# Fitting a nanobody to a YlxR domain-containing protein

How can a binder cover oily side chains without stranding the polar groups beside them? This site on a YlxR domain-containing protein from Campylobacterota mixes both across helices, strands and loops. Burying hydrocarbon generally pays, while burying a charge or hydrogen-bonding group without a partner is costly.

Target sequence: MAKIINKPTRMCVVCRERSNQLSLLRLQCREGVLESHCGVGRSFYLCFNCIEHKKTPGLLARQCKSNALEMLKNRLKEIVVNDG

Starting nanobody: QVQLQESGGGLVQAGGSLRLSCAASGGSSNFYSMGWFRQAPGKEREFVAASLRVFGLTYYADSVRGRFTISRDNAKNTVYLEMNSLKPEDTAVYYCAANSGFTKKHEYEEVYQFWGQGTQVTVSS

Backbone model:
Amino acid sequence: MAKIINKPTRMCVVCRERSNQLSLLRLQCREGVLESHCGVGRSFYLCFNCIEHKKTPGLLARQCKSNALEMLKNRLKEIVVNDG
Amino acid sequence: QVQLQESGGGLVQAGGSLRLSCAASGGSSNFYSMGWFRQAPGKEREFVAASLRVFGLTYYADSVRGRFTISRDNAKNTVYLEMNSLKPEDTAVYYCAANSGFTKKHEYEEVYQFWGQGTQVTVSS
Repeated sequence: MAKIINKPTRMCVVCRERSNQLSLLRLQCREGVLESHCGVGRSFYLCFNCIEHKKTPGLLARQCKSNALEMLKNRLKEIVVNDG
Repeated sequence: QVQLQESGGGLVQAGGSLRLSCAASGGSSNFYSMGWFRQAPGKEREFVAASLRVFGLTYYADSVRGRFTISRDNAKNTVYLEMNSLKPEDTAVYYCAANSGFTKKHEYEEVYQFWGQGTQVTVSS
């Protein structure tokens, strides 16, 4: 049986544009640290166009309640490259 | 409706070079990954190279590493494959493919949603 995958629409926290969830990076913050969403806790989404956007470190800082912008930017890159 | 159109194929002597292009048109062309696959006569289609939208990430099959270079122009929704030091075993139909979903499985043809018609590359001895 071929399943039609109907994933919900979610909004990128940076550009506010809505897309299918499969086209977005799903993230979370745990104790000020940015992580890939691991199934538990509040998540937020980032589209591929905004991963390198100049506003993104500041918005990550808001989401994670952290002022470590370069660490958050570096952590985002690690997630995209390594955790996928 | 998204359409992919390859160009740049042809006949070249061993040791030569070709540059393939693949332009995407129609629909929303916001692709996470764009890449190239090839199919030689009597063989299964195989991964050649992929370019991801972010951080300049590129991936190559071992058989083409060091000889082929993939690049991407997001403003034109176009991906390129520069093929150098071509060998007769590079003879194949080359297919452009694109995927809008986030995935690390960019080497697997099953994850690509959109495909071009293919362009023939023939490398003579």

Every structure and outcome here comes from computation rather than experiment. Numbering is sequential along each chain, following no antibody scheme. Each replacement is made in the nanobody, on the best design so far.

## Design 1: glutamate in place of Phe55

What does an acid do at this CDR2 position?

Result: Predicted affinity falls sharply. Phe55 lies against target Ile51, Glu52, Lys77 and Val80, with a backbone hydrogen bond to Glu52. The variant cannot be placed reliably, plausibly because a charge replaces a broad nonpolar face.

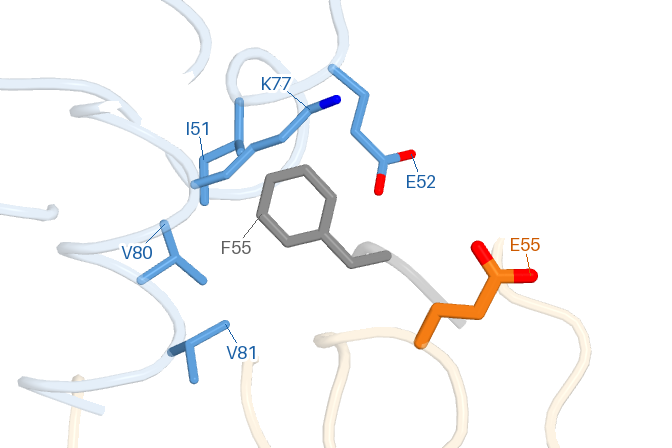
Glutamate (orange) in place of Phe55 (gray), with target Ile51, Glu52, Lys77 and Val80 (blue). Here and below, any dashes link polar atoms that lie close in one sampled model; a bond that most other predictions lack is treated as absent in the text.

## Design 2: tyrosine in place of Ser100, leucine in place of Lys104

How does a more hydrophobic CDR3 fare?

Result: It ranks lower. Ser100 only grazes the target, while Lys104 meets target Asn82, Asp83 and Gly84 and hydrogen-bonds to the Asn82 backbone. The variant's position is uncertain, and neither replacement can be blamed alone.

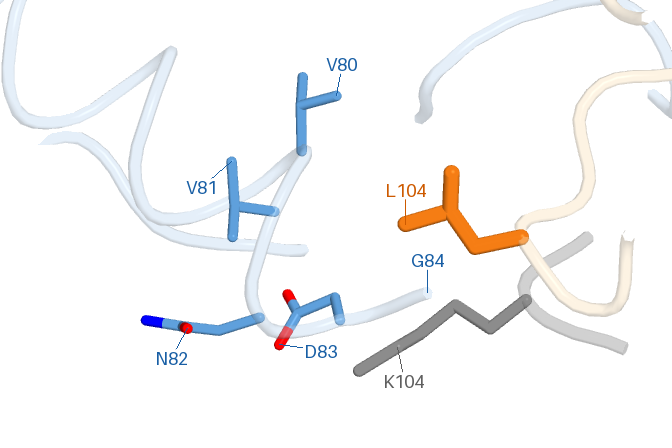
Leucine in place of Lys104, with target Asn82, Asp83 and Gly84.

## Design 3: serine in place of Asn30

Does a shorter polar side chain matter in CDR1?

Result: Predicted affinity holds about level, and Asn30 stays. Asparagine brushes target Asn49, and serine brushes Phe48 and Asn49, so little contact is at stake.

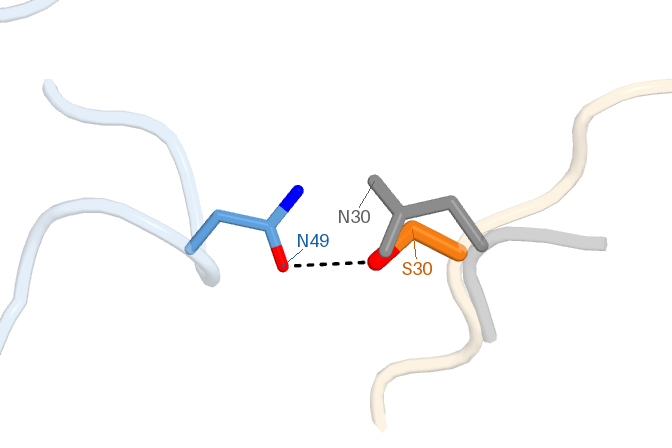
Serine in place of Asn30, with target Asn49.

## Design 4: tyrosine in place of Phe55

What follows from adding a hydroxyl to the ring?

Result: Predicted affinity rises, and Tyr55 is carried forward. It preserves phenylalanine's contacts and also reaches target Val81. No new hydrogen bond appears, so extended packing is the likelier explanation.

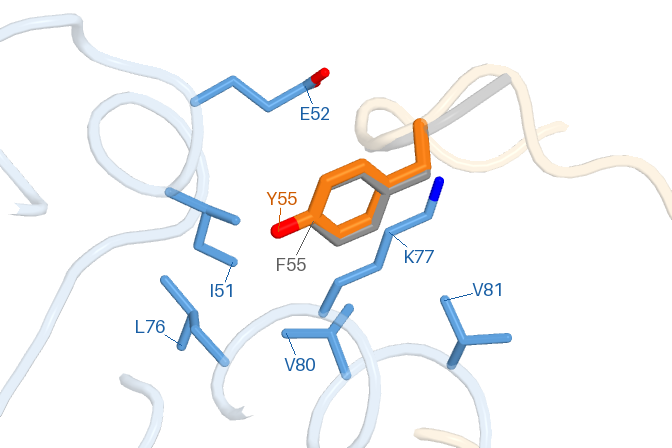
Tyrosine in place of Phe55, with target Ile51, Glu52, Lys77, Val80 and Val81.

## Design 5: isoleucine in place of Val54

What does an extra carbon do next door?

Result: The design ranks lower. Valine rests on target Phe48 and Ile51, whereas isoleucine trades Phe48 for Val80. Leaving that ring may be the cost, which a new hydrogen bond from binder Asn30 to target Asn49 does not offset.

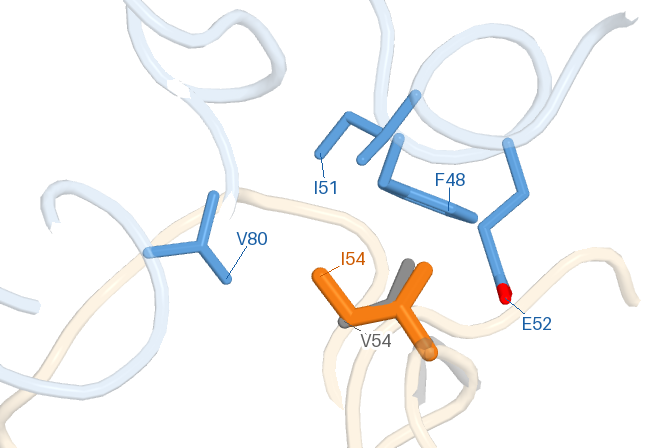
Isoleucine in place of Val54, with target Phe48, Ile51 and Val80.

## Design 6: arginine in place of Tyr55, leucine in place of Lys104

What if CDR2 gains a positive charge while CDR3 gives one up?

Result: Predicted affinity falls steeply, and no dependable arrangement emerges. Both the ring against the target's helices and the lysine against target Asp83 and Gly84 are gone. Design 1 makes the ring a suspect, though the effects are not separated.

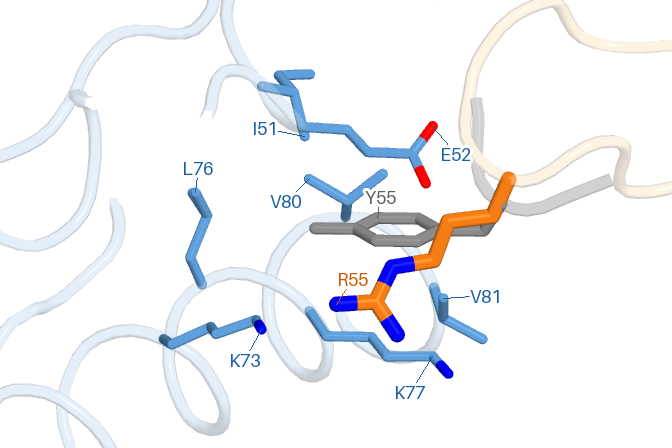
Arginine in place of Tyr55, overlaid on the earlier pose, with target Ile51, Glu52, Lys77 and Val80.

## Design 7: leucine in place of Phe31

Does this CDR1 ring matter?

Result: The ranking scarcely moves, and Phe31 remains. Its ring only skims target Phe48, and leucine makes no lasting contact, suggesting a peripheral position.

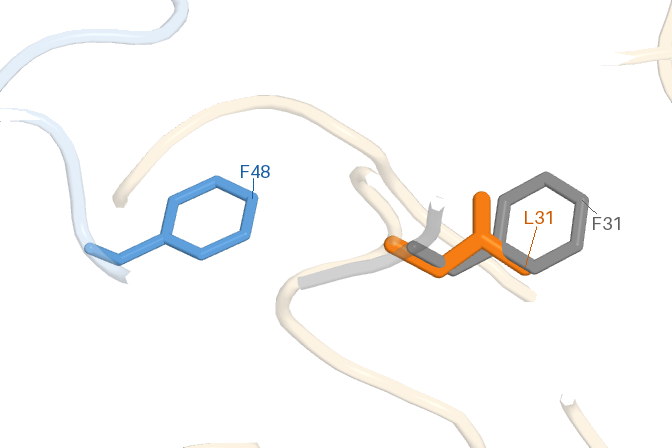
Leucine in place of Phe31, with target Phe48.

## Design 8: phenylalanine in place of Leu57, isoleucine in place of Phe102

What comes of adding a ring to CDR2 and removing one from CDR3?

Result: Predicted affinity is essentially unchanged, so neither is kept. Phe57 adds target Lys77 and Val80 to leucine's Val81 contact. Ile102 retains target Ser23, Leu24 and Leu25, adding Phe48, Gly84 and a backbone hydrogen bond with Leu22. More contacts need not mean a higher rank.

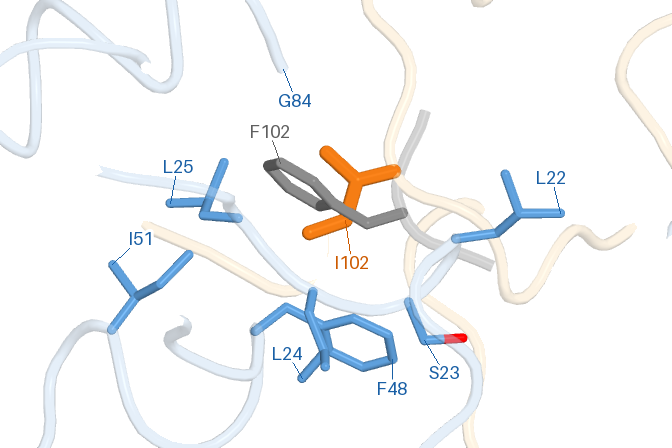
Isoleucine in place of Phe102, with target Leu22 through Leu25, Phe48 and Gly84.

## Design 9: valine in place of Phe102

How does a still smaller hydrophobic residue compare?

Result: It ranks about the same, and Phe102 stays. Valine keeps target Leu24 and Leu25 and exchanges Ser23 for Phe48. This patch apparently accepts nonpolar side chains of different sizes.

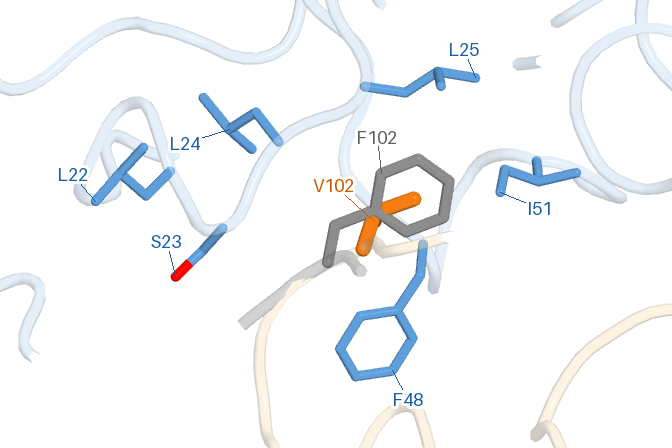
Valine in place of Phe102, with target Leu24, Leu25 and Phe48.

## Design 10: glycine in place of Tyr55

What happens with no side chain here?

Result: The design ranks far lower and has no trustworthy placement. Glycine could still offer a backbone hydrogen bond to target Glu52, but cannot cover Ile51, Lys77, Val80 and Val81. Lost packing, perhaps with added flexibility, probably explains the fall.

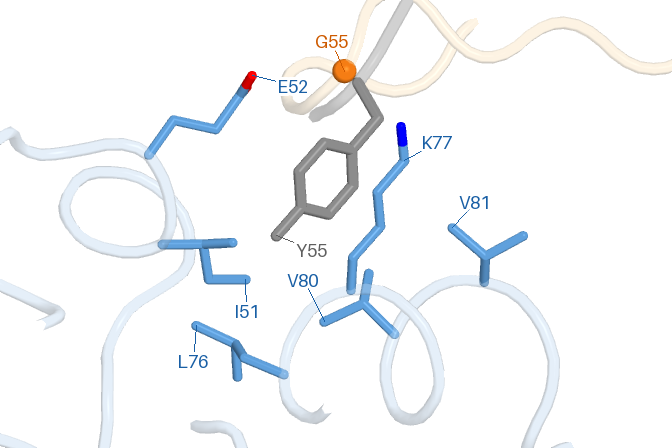
Glycine in place of Tyr55, overlaid on the earlier pose, with target Ile51, Lys77, Val80 and Val81.

## Design 11: leucine in place of Phe31, threonine in place of Val54

How does a polar look-alike of valine fare alongside Leu31?

Result: Predicted affinity falls. Position 31 stays marginal, and Leu31 alone is neutral, which implicates threonine. Like isoleucine, it keeps target Ile51 but loses Phe48, and again a hydrogen bond from binder Asn30 to target Asn49 fails to compensate.

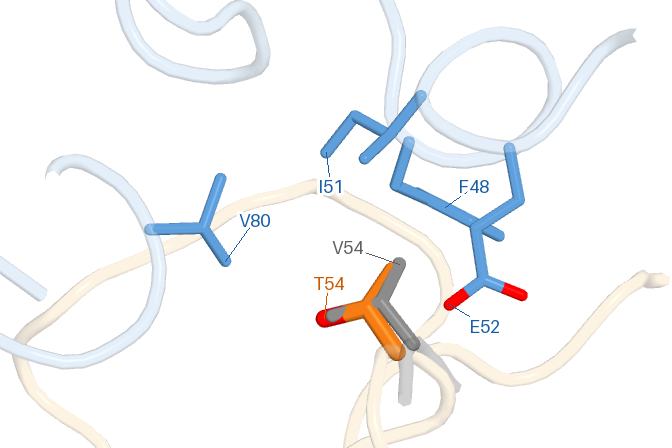
Threonine in place of Val54, with target Phe48 and Ile51.

## Design 12: glycine in place of Arg53, leucine in place of Phe102

What does trimming both side chains do?

Result: This pair ranks lower. Glycine gives up arginine's packing against target Phe48 and hydrogen bond to Asn49. Leu102 keeps the ring's contacts, adding target Phe48 and a backbone hydrogen bond with Leu22. Position 53 seems the likelier cause, but is not tested alone.

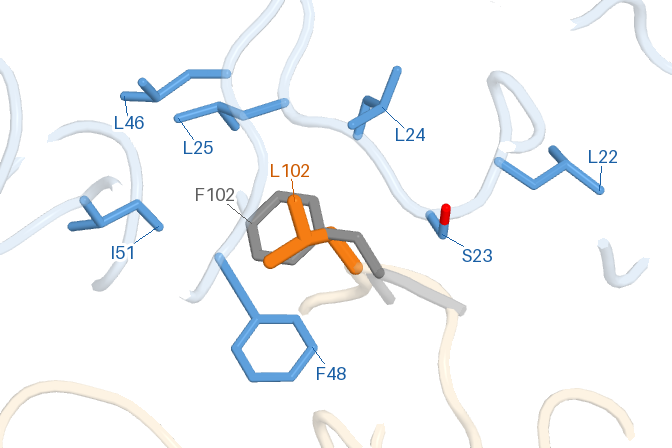
Leucine in place of Phe102, with target Leu22 through Leu25 and Phe48.

## Design 13: asparagine in place of Arg53, leucine in place of Gly101

How do a neutral amide and an added hydrophobic side chain combine?

Result: Predicted affinity rises, and both are carried forward. Asn53 preserves arginine's contacts with target Phe48 and Asn49. Leu101 settles against target Leu22, which glycine only grazes, and binder Asn30 gains a hydrogen bond to target Asn49. Either replacement, or both, may be responsible.

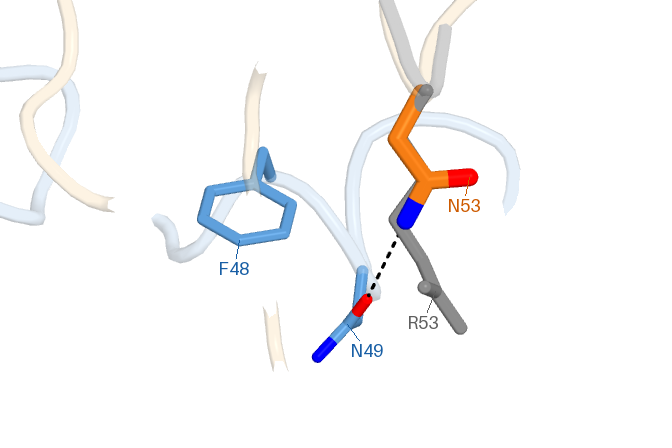
Asparagine in place of Arg53, with target Phe48 and Asn49.

## Design 14: valine in place of Ser100

Does this CDR3 hydroxyl matter?

Result: The ranking is about level, and Ser100 stays. Both residues hydrogen-bond to target Ser23 through their backbone, which may explain the indifference.

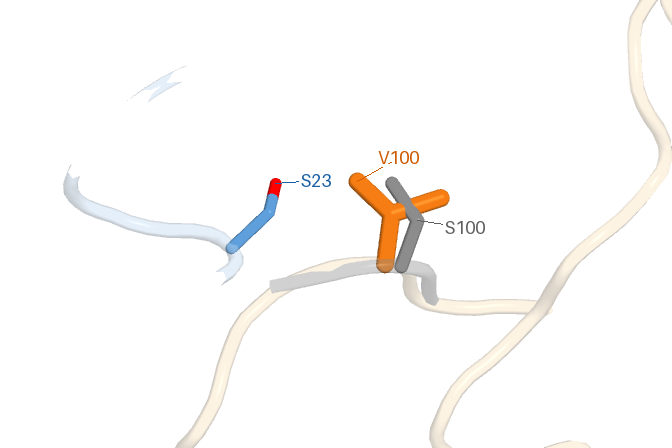
Valine in place of Ser100, with target Ser23.

## Design 15: threonine in place of Asn99

What does a beta-branched residue do early in CDR3?

Result: The design ranks higher, and Thr99 is kept. Neither residue touches the target consistently, so direct contact cannot explain this. Binder Ser100 gains a hydrogen bond to target Ser23, and binder Phe102 gains packing against Ser23 and Cys47, hinting at a reshaped loop.

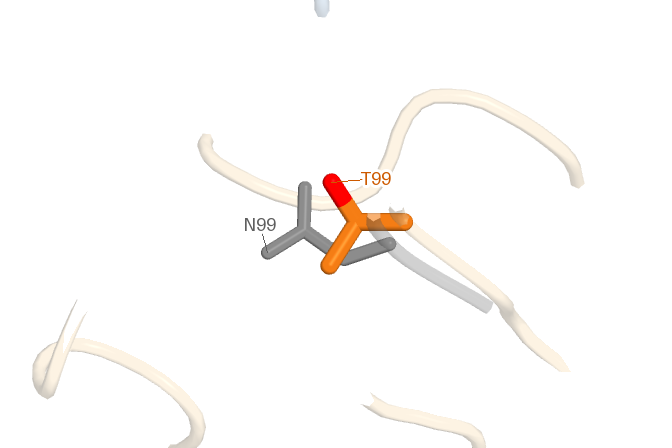
Threonine in place of Asn99, with no target residue near enough to draw.

## Design 16: glutamate in place of Tyr55

How does an acid fare here now that the loops have changed?

Result: Predicted affinity falls a long way. Glutamate keeps the backbone hydrogen bond to target Glu52 and contact with Lys77, but abandons Ile51 and Val80 and sits near Glu52's negative charge, which probably repels it. Binder Phe102 also loses target Cys47 and Val80.

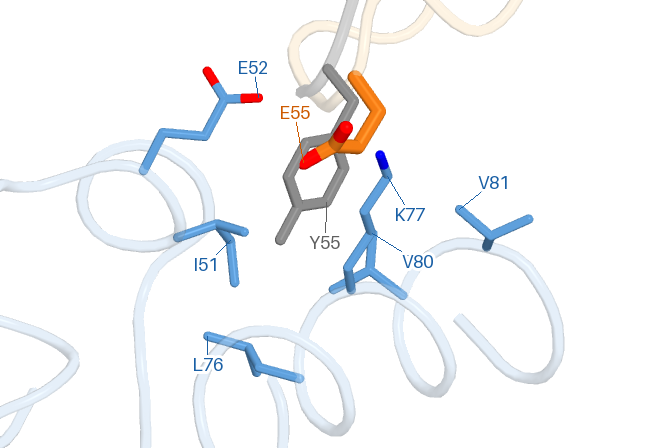
Glutamate in place of Tyr55, with target Ile51, Glu52, Lys77 and Val80.

## What this target wants

Design 15 is the best overall, carrying Asn53, Tyr55, Thr99 and Leu101. It ranks far higher than the start, and its interface is modelled with confidence.

Final nanobody: QVQLQESGGGLVQAGGSLRLSCAASGGSSNFYSMGWFRQAPGKEREFVAASLNVYGLTYYADSVRGRFTISRDNAKNTVYLEMNSLKPEDTAVYYCAATSLFTKKHEYEEVYQFWGQGTQVTVSS

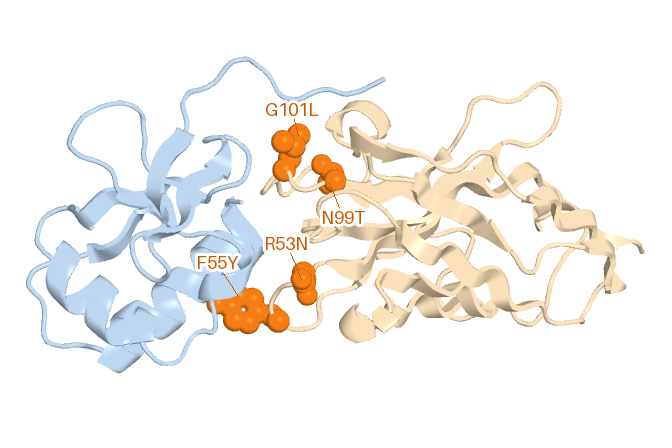
The final complex, with the target pale blue, the nanobody pale orange and side chains that differ from the start as orange spheres.

Above all, the predictions favor an aromatic ring at binder position 55, preferably tyrosine, spanning target Ile51, Glu52, Lys77 and Val80. Beside it, valine suits position 54, joining binder Asn30, Tyr32 and Asn53 around target Phe48.

In CDR3, they favor a hydrophobic residue at 102, not necessarily aromatic, against target Leu24 and Leu25, and threonine at 99, apparently as indirect support. Leu101, against target Leu22, is favored together with Asn53. Binder Lys104 meets the target's C-terminal residues and is sensible to retain, although it is never replaced alone.

The predictions argue most strongly against a charged residue or glycine at 55. They also disfavor isoleucine or threonine at 54 and, less certainly, glycine at 53, each of which gives up its contact with target Phe48.